# Side-chain swaps in a minibinder against BetI

The surface that this binder covers on BetI, a transcriptional regulator from Clavibacter, is mostly helical. It is rich in alanine, valine and other nonpolar residues, with charged side chains among them and an acidic loop alongside.

Target sequence: MTRAALATRGPYRKGLERRELLIRTAIEVFAEQGYRSSSLREIAARAQITPAGLLHHFAGKEELLLAVLERREERLAAAVEVHRPRSVAEHAAVVIADGEQSACLTRVIAVVSSEASASGHPLHDLFRERRSRELERITAGVVVDQARGLIDRELDPGSAAAVVLSAMDGLHVQRCYGVGAGRARPSRTCAATTSSRRPRRGPPPSERRDPARAARPRRRGPRGAARRGRPPCRPTRRRRPPPPGSSR

Starting sequence of the 70-residue minibinder: HPSLAEQKAIALEKNAAEQQQALQAVDDMGGEASDEEKKEMKQQVSKLFLPKAVMISIHYFGLKLEEEAQ

Folding the sequences together gives this model.
């Protein structure tokens, strides 16, 4: 029996709908409160699901956050498959454009990643590992672009990757504040709370932001590169999806 | 009228030409700059032009999406 055939049956379909509702609700709560201040009870209550019902789908708050992160990776992989970017710069453009279409999910990433940068945060090592893998993927893309003559071959590819990732991070944060392209940010309520066909749209979407304002060059301060990115042994956890989510 | 793809290519070529001019200016420095110093300066120059290429690509990708939606 296929997954599609299972999904048309009552109990299985309701289970998938509940899981999806919990993920969407978690995106809203994490975007509003960050990871540390949010609670599973609040997420369950907002989804109109009992705490026991939530625990049927997710063993804890970390597993729920991992499902949110996987949602983002799935969106990015689908966008990459559709647009087939052929360079680091084009890949970055696809990621930024997807972030504009998934504002609430992008806010979760910006808020929680910034919160987790504190070394005592329970997600610190998780985000450090994800950052390290992201830098590795961009570095590999830079090497390919250098071989194609698209990026200066004398540039250190790790340093180039760090610059690209920094620009993307800065653009995501600027978007959370609604600067560059227009006006004050819309309400903190995430668009994912209602399936509006035509969300309220302001002036024409413009890519005419000034990116130079987001990344001011520094004068002297080349640093040794992040060689402390080795994650320590993780605290013992049951579930860990280790796959390196590189999609082509 | 150049297409969006042609406009993007023109913008990237201009960026690359500006980068080459800056790199050549470093190479043309006389006097006190050592080969090691010139090499490091060229690294910093290239780091300044990479974000510009990324922003050009973001700009034209956004325009392409708008054109396809119409």
């Amino acid at each position: 029996m296929t997954r599609a055939a299972l999904a048309t049956r009552g109990p299985y379909r309701k289970g998938l709908e509940r899981r999806e509702l919990l993920i969407r609700t978690a995106i809203e709560v994490f975007a509003e409160q960050g990871y540390r201040s949010s609670s599973l009870r609040e997420i369950a209550a907002r989804a109109q699901i009992t705490p026991a019902g939530l625990l049927h789908h997710f063993a804890g708050k970390e597993e729920l956050l991992l499902a949110v992160l996987e949602r983002r990776e799935e969106r990015l992989a689908a966008a990459v498959e559709v647009h087939r970017p052929r360079s680091v710069a084009e890949h970055a453009a696809v990621v930024i454009a997807d972030g504009e279409q998934s504002a609430c999910l992008t806010r979760v990433i910006a808020v929680v990643s910034s919160e987790a940068s504190a070394s005592g945060h329970p997600l610190h090592d998780l985000f450090r590992e994800r950052r390290s893998r992201e830098l590795e993927r961009i570095t590999a893309g830079v090497v390919v672009d250098q071989a194609r003559g698209l990026i200066d071959r004398e540039l250190d590819p790790g340093s180039a990757a760090a610059v690209v990732l920094s620009a993307m991070d800065g653009l995501h944060v600027q978007r959370c504040y609604g600067v560059g392209a227009g006006r004050a940010r819309p309400s903190r309520t995430c668009a994912a709370t209602t399936s509006s066909r035509r969300p309220r749209r302001g002036p024409p979407p413009s890519e005419r932001r000034d990116p130079a304002r987001a990344a001011r060059p520094r004068r002297r301060g080349p640093r040794g590169a992040a060689r402390r990115g080795r994650p320590p042994c993780r605290p013992t956890r049951r579930r860990r999806p280790p796959p390196p989510g590189s999609s082509r | 009228h150049p297409s969006l793809a042609e406009q993007k290519a023109i913008a990237l070529e201009k960026n690359a030409a500006e980068q080459q001019q800056a790199l050549q200016a470093v190479d043309d420095m006389g006097g006190e700059a050592s080969d090691e110093e010139k090499k490091e300066m060229k690294q910093q120059v290239s780091k300044l032009f990479l974000p510009k290429a990324v922003m050009i690509s973001i700009h034209y990708f956004g325009l392409k999406l708008e054109e396809e939606a119409q």

The binder's second helix makes most of the contacts, and its first helix adds a salt bridge from K8 to target E90. Each variant is built on the running best, initially the starting design, and compared with it. All structures, and every gain or loss in binding, are computed predictions that no measurement has checked.

1. F61V changes a second-helix phenylalanine that rests against target H83, A93, V94 and A97. Predicted binding is weaker. The variant cannot be placed reliably on the target, so its contacts are unknown, but valine is probably too short to span the patch that the ring covers.

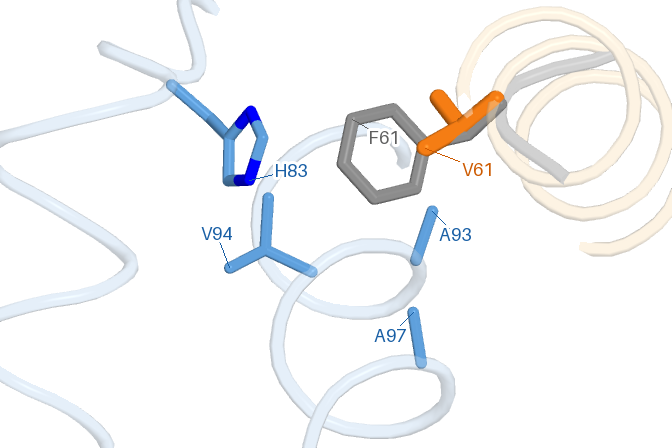
F61V laid onto the earlier design's pose, with the old side chain in gray, the new one in orange, and target H83, A93, V94 and A97 in blue. Dashes in these pictures mark polar contacts in a single prediction; the discussion ignores those that don't recur across predictions.

2. A53S adds a hydroxyl to a second-helix alanine that only grazes target A89. The swap is computed to be unfavorable, and no dependable pose emerges. So marginal a contact explains little, though serine's lower helix propensity may play a part.

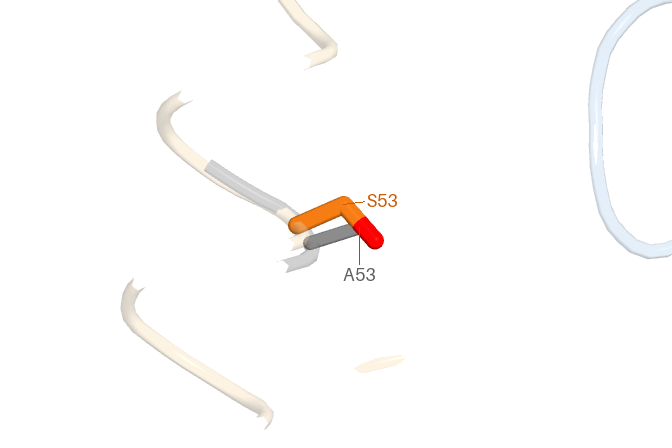
A53S laid onto the earlier design's pose, with no target residue near enough to draw.

3. F61L puts leucine in place of the ring lying on target H83, A93, V94 and A97. The modelled interface deteriorates, leaving the binder's position uncertain. Leucine is nonpolar and longer than valine, which suggests that this site needs a flat shape as well as hydrophobicity.

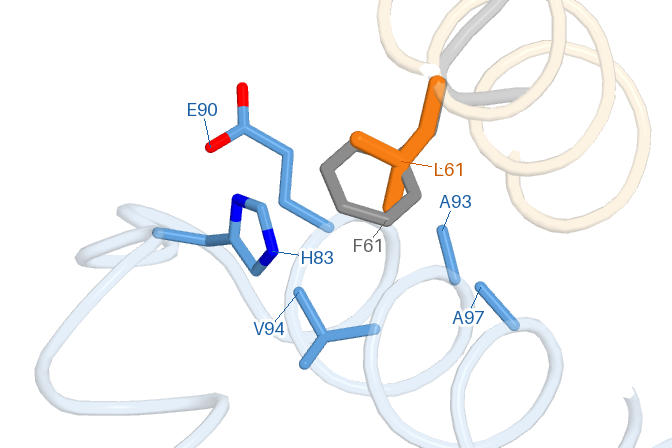
F61L overlaid on the earlier design's pose, beside target H83, E90, A93, V94 and A97.

4. F61Y adds a hydroxyl to the same ring, at target H83 and its three nonpolar neighbors. Binding is predicted to be weaker, with no trustworthy arrangement of the two chains. Aromaticity alone appears insufficient: the hydroxyl may crowd the patch or lose water without finding a hydrogen-bond partner.

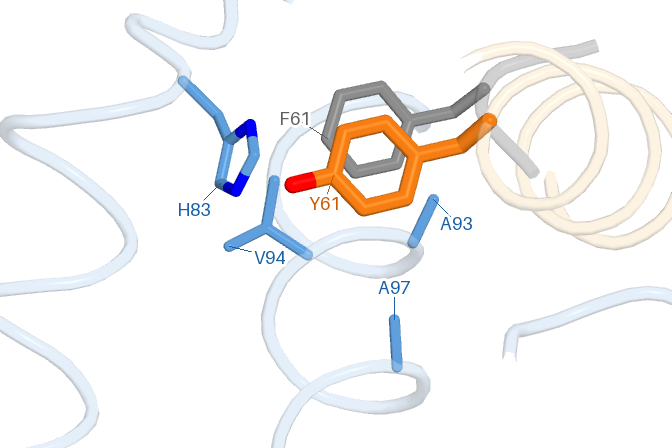
F61Y with target H83, A93, V94 and A97.

5. K47I replaces a second-helix lysine that leans on target L155. The modelled interface improves, and this variant becomes the running best. Isoleucine keeps that contact and adds target S159 and V163, while the pose shifts and binder Q43 loses its hydrogen bond to the backbone of target D156. Broader packing by an uncharged side chain probably outweighs the lost bond.

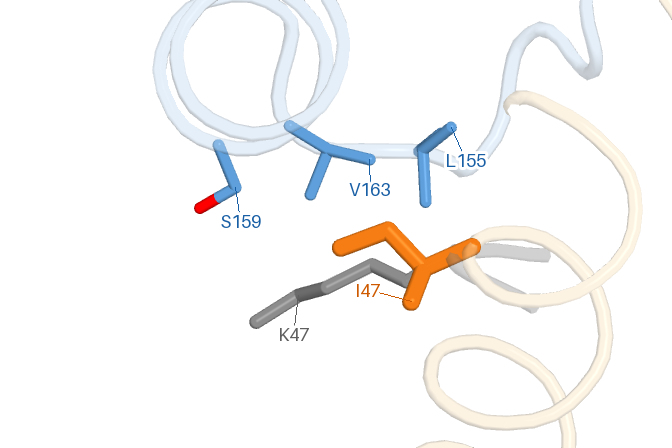
K47I with target L155, S159 and V163.

6. L50V shortens a second-helix leucine nestled among target I151, A160 and V164. The change is computed to be unfavorable, and the binding geometry is unresolved. Valine may fall short of this nonpolar cluster, and its branching near the backbone suits a helix less well.

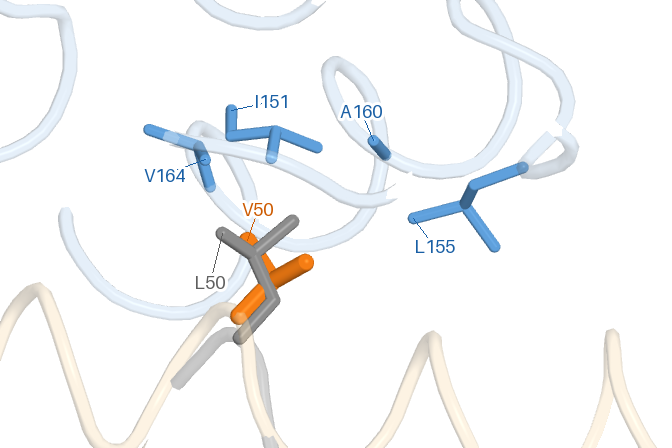
L50V with target I151, L155, A160 and V164.

7. E66D trims one methylene from a glutamate near the end of the second helix, which has no stable target contact. Predicted binding is about the same, and the swap is not kept. Aspartate forms salt bridges with target R183 and R185, and binder V54 gains contact with target A92. The salt bridges may add little because exposed charges are already well solvated by water.

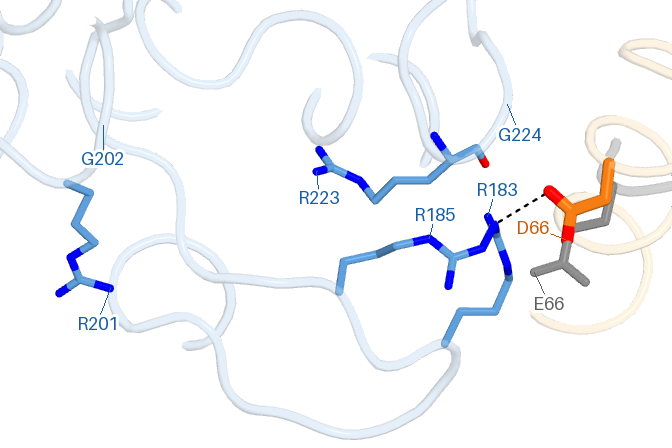
E66D with target residues including R183 and R185.

8. F61A removes the ring that covers target H83, A93, V94 and A97, leaving a methyl group. The modelled interface deteriorates. No reliable placement is found, but alanine presumably leaves most of the patch bare.

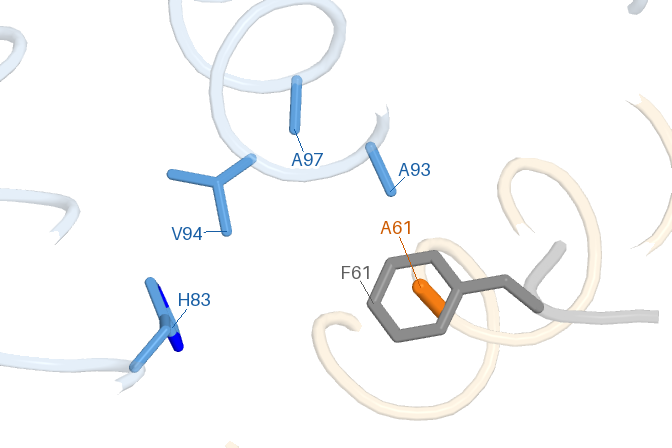
F61A with target H83, A93, V94 and A97.

9. L50M exchanges the leucine against target I151, A160 and V164 for an unbranched side chain of similar size. Predicted binding is weaker, and the new contacts cannot be read with confidence. Flexible methionine costs more to hold still; taken with L50V, the result suggests that leucine's particular shape matters.

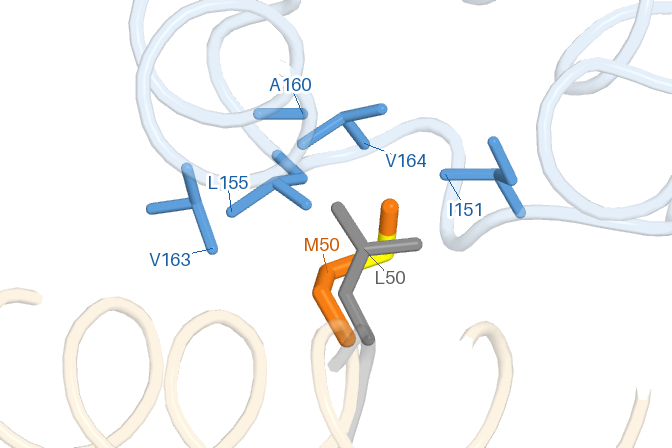
L50M with target I151, L155, A160, V163 and V164.

10. F61I sets isoleucine where phenylalanine meets target H83, A93, V94 and A97. Predicted binding is far weaker, with no credible pose. Isoleucine lacks the ring's reach and flat face, a likely handicap, though the contacts do not explain why this loss is so large.

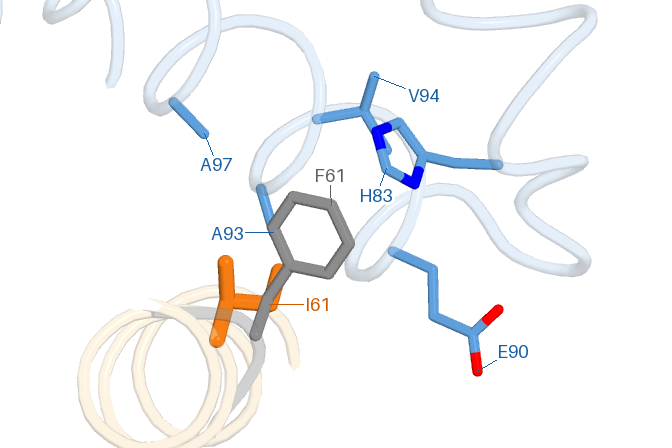
F61I superimposed on the earlier design's pose, with target H83, E90, A93, V94 and A97.

11. I47L moves the branch point of the side chain touching target L155, S159 and V163. The swap is computed to be favorable and joins the running best. Leucine touches the same residues, but the pose shifts, and binder Q43 now lies against target L155 and regains its hydrogen bond to the backbone of target D156. Leucine may let the helix settle so that nonpolar packing and this bond can coexist.

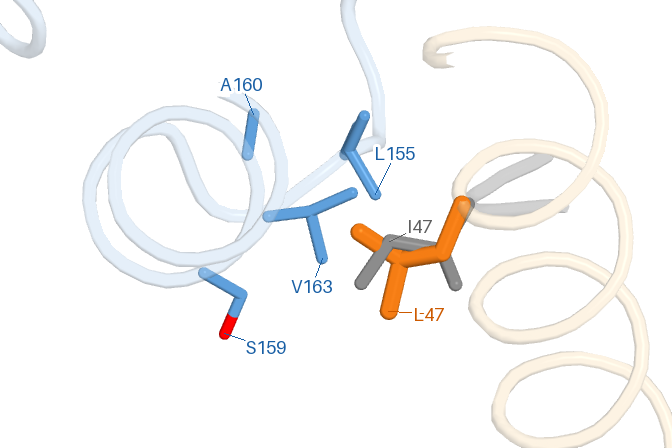
I47L with target L155, S159, A160 and V163.

12. P51L replaces a proline within the second helix that sits against target V163. Predicted binding is stronger, and the swap is carried forward with L47. The new leucine only brushes target A167, while binder L47 gains contact with target A160. The benefit probably comes through the backbone, since proline lacks the amide hydrogen needed for regular helical bonding.

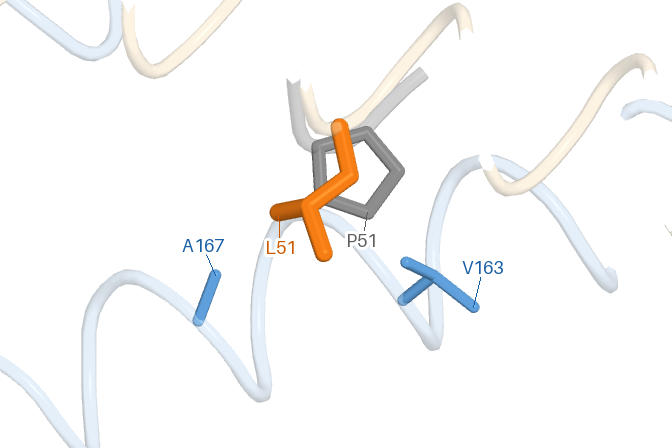
P51L with target V163 and A167.

13. L23E puts glutamate in place of a first-helix leucine that lightly touches target D152. The modelled interface deteriorates sharply. The new carboxylate lies close to that of target D152, and binder S46 loses its packing against the same aspartate. Repulsion between like charges is the likely cause, so even a peripheral position can matter.

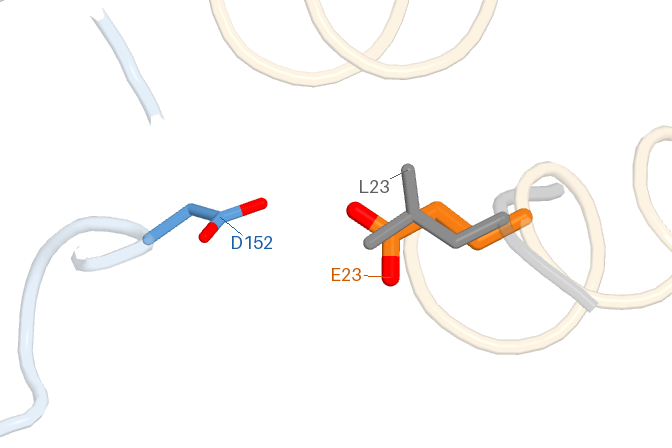
L23E with target D152.

14. H59E introduces a negative charge at a second-helix histidine that skims target R183. The modelled interface is essentially unchanged, and the running best keeps histidine. Glutamate makes the same glancing contact, so the opposite charges probably engage too loosely to help.

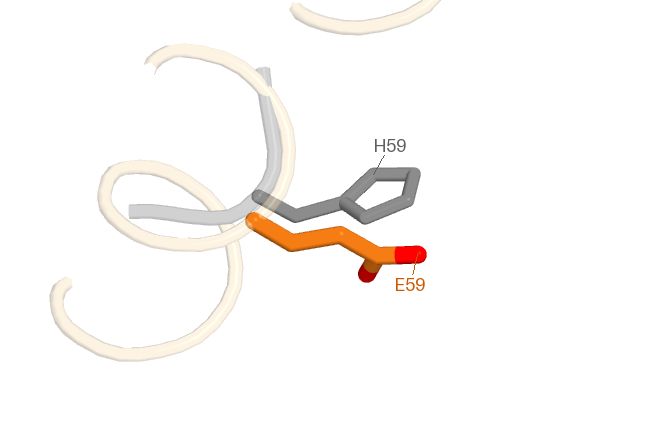
H59E, with no target residue close enough to be shown.

15. I58M alters a second-helix isoleucine seated on target A93 and I96. This swap is computed to be unfavorable. Methionine keeps both contacts and reaches target L171, and binder S57 gains contact with target E90. The added contacts do not explain the loss; perhaps the more rigid isoleucine fits at a lower cost in flexibility.

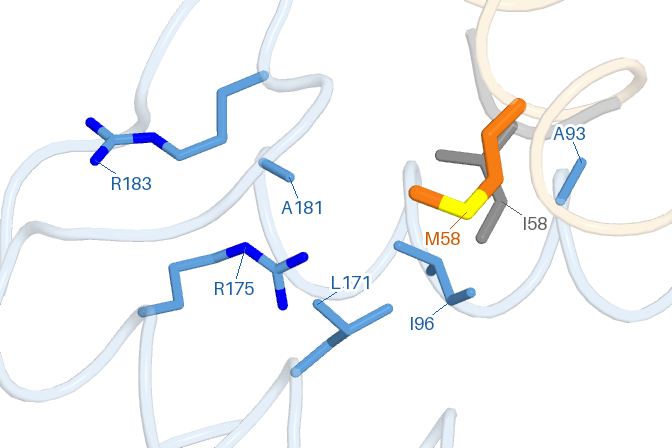
I58M with target residues including A93, I96 and L171.

16. S57V places a nonpolar side chain at a second-helix serine that abuts target A89. Predicted binding holds about level, and serine stays. Valine touches target E90 as well as A89, but nonpolar contact with a charged residue may offer little.

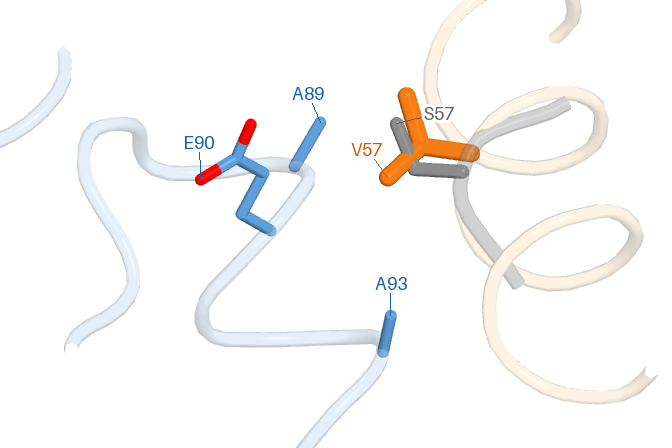
S57V with target A89, E90 and A93.

The overall best is variant 12, which differs from the start by K47L/P51L. Its predicted binding is far stronger than that of the starting design, and its interface is modelled with confidence.

Final sequence: HPSLAEQKAIALEKNAAEQQQALQAVDDMGGEASDEEKKEMKQQVSLLFLLKAVMISIHYFGLKLEEEAQ

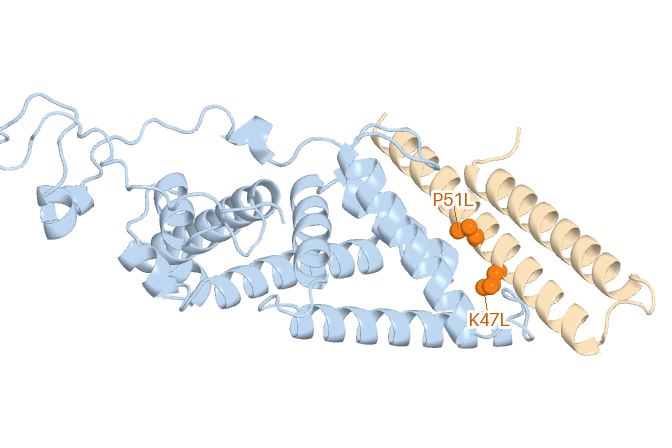
The whole final complex, with the target in pale blue, the binder in pale orange and the side chains changed by K47L/P51L as orange spheres.

Against this target, the predictions favor a helix with a closely fitted nonpolar face. Binder L47 covers target L155, S159, A160 and V163, where leucine outranks isoleucine and both outrank lysine. Binder L50 meets target I151, A160 and V164, and is preferred to valine or methionine. Binder I58 suits target A93 and I96 better than methionine does. Binder F61 spans target H83, A93, V94 and A97, and its plain ring outranks every replacement tried, including tyrosine.

Around this core, binder V54 and S57 rest on target A89, and binder M55 on target L171. Binder Q43 hydrogen-bonds to the backbone of target E154 and D156, binder S46 bonds to target D152, and binder K8 pairs with target E90. Of these supporting positions only 57 is varied, so the value of the others is untested.

The predictions argue against proline at binder position 51, serine at 53, and especially a negative charge at 23, beside target D152. Extra contacts from binder positions 57 and 66 bring no clear computed gain. What the predictions favor is leucine at binder positions 47, 50 and 51, isoleucine at 58 and phenylalanine at 61.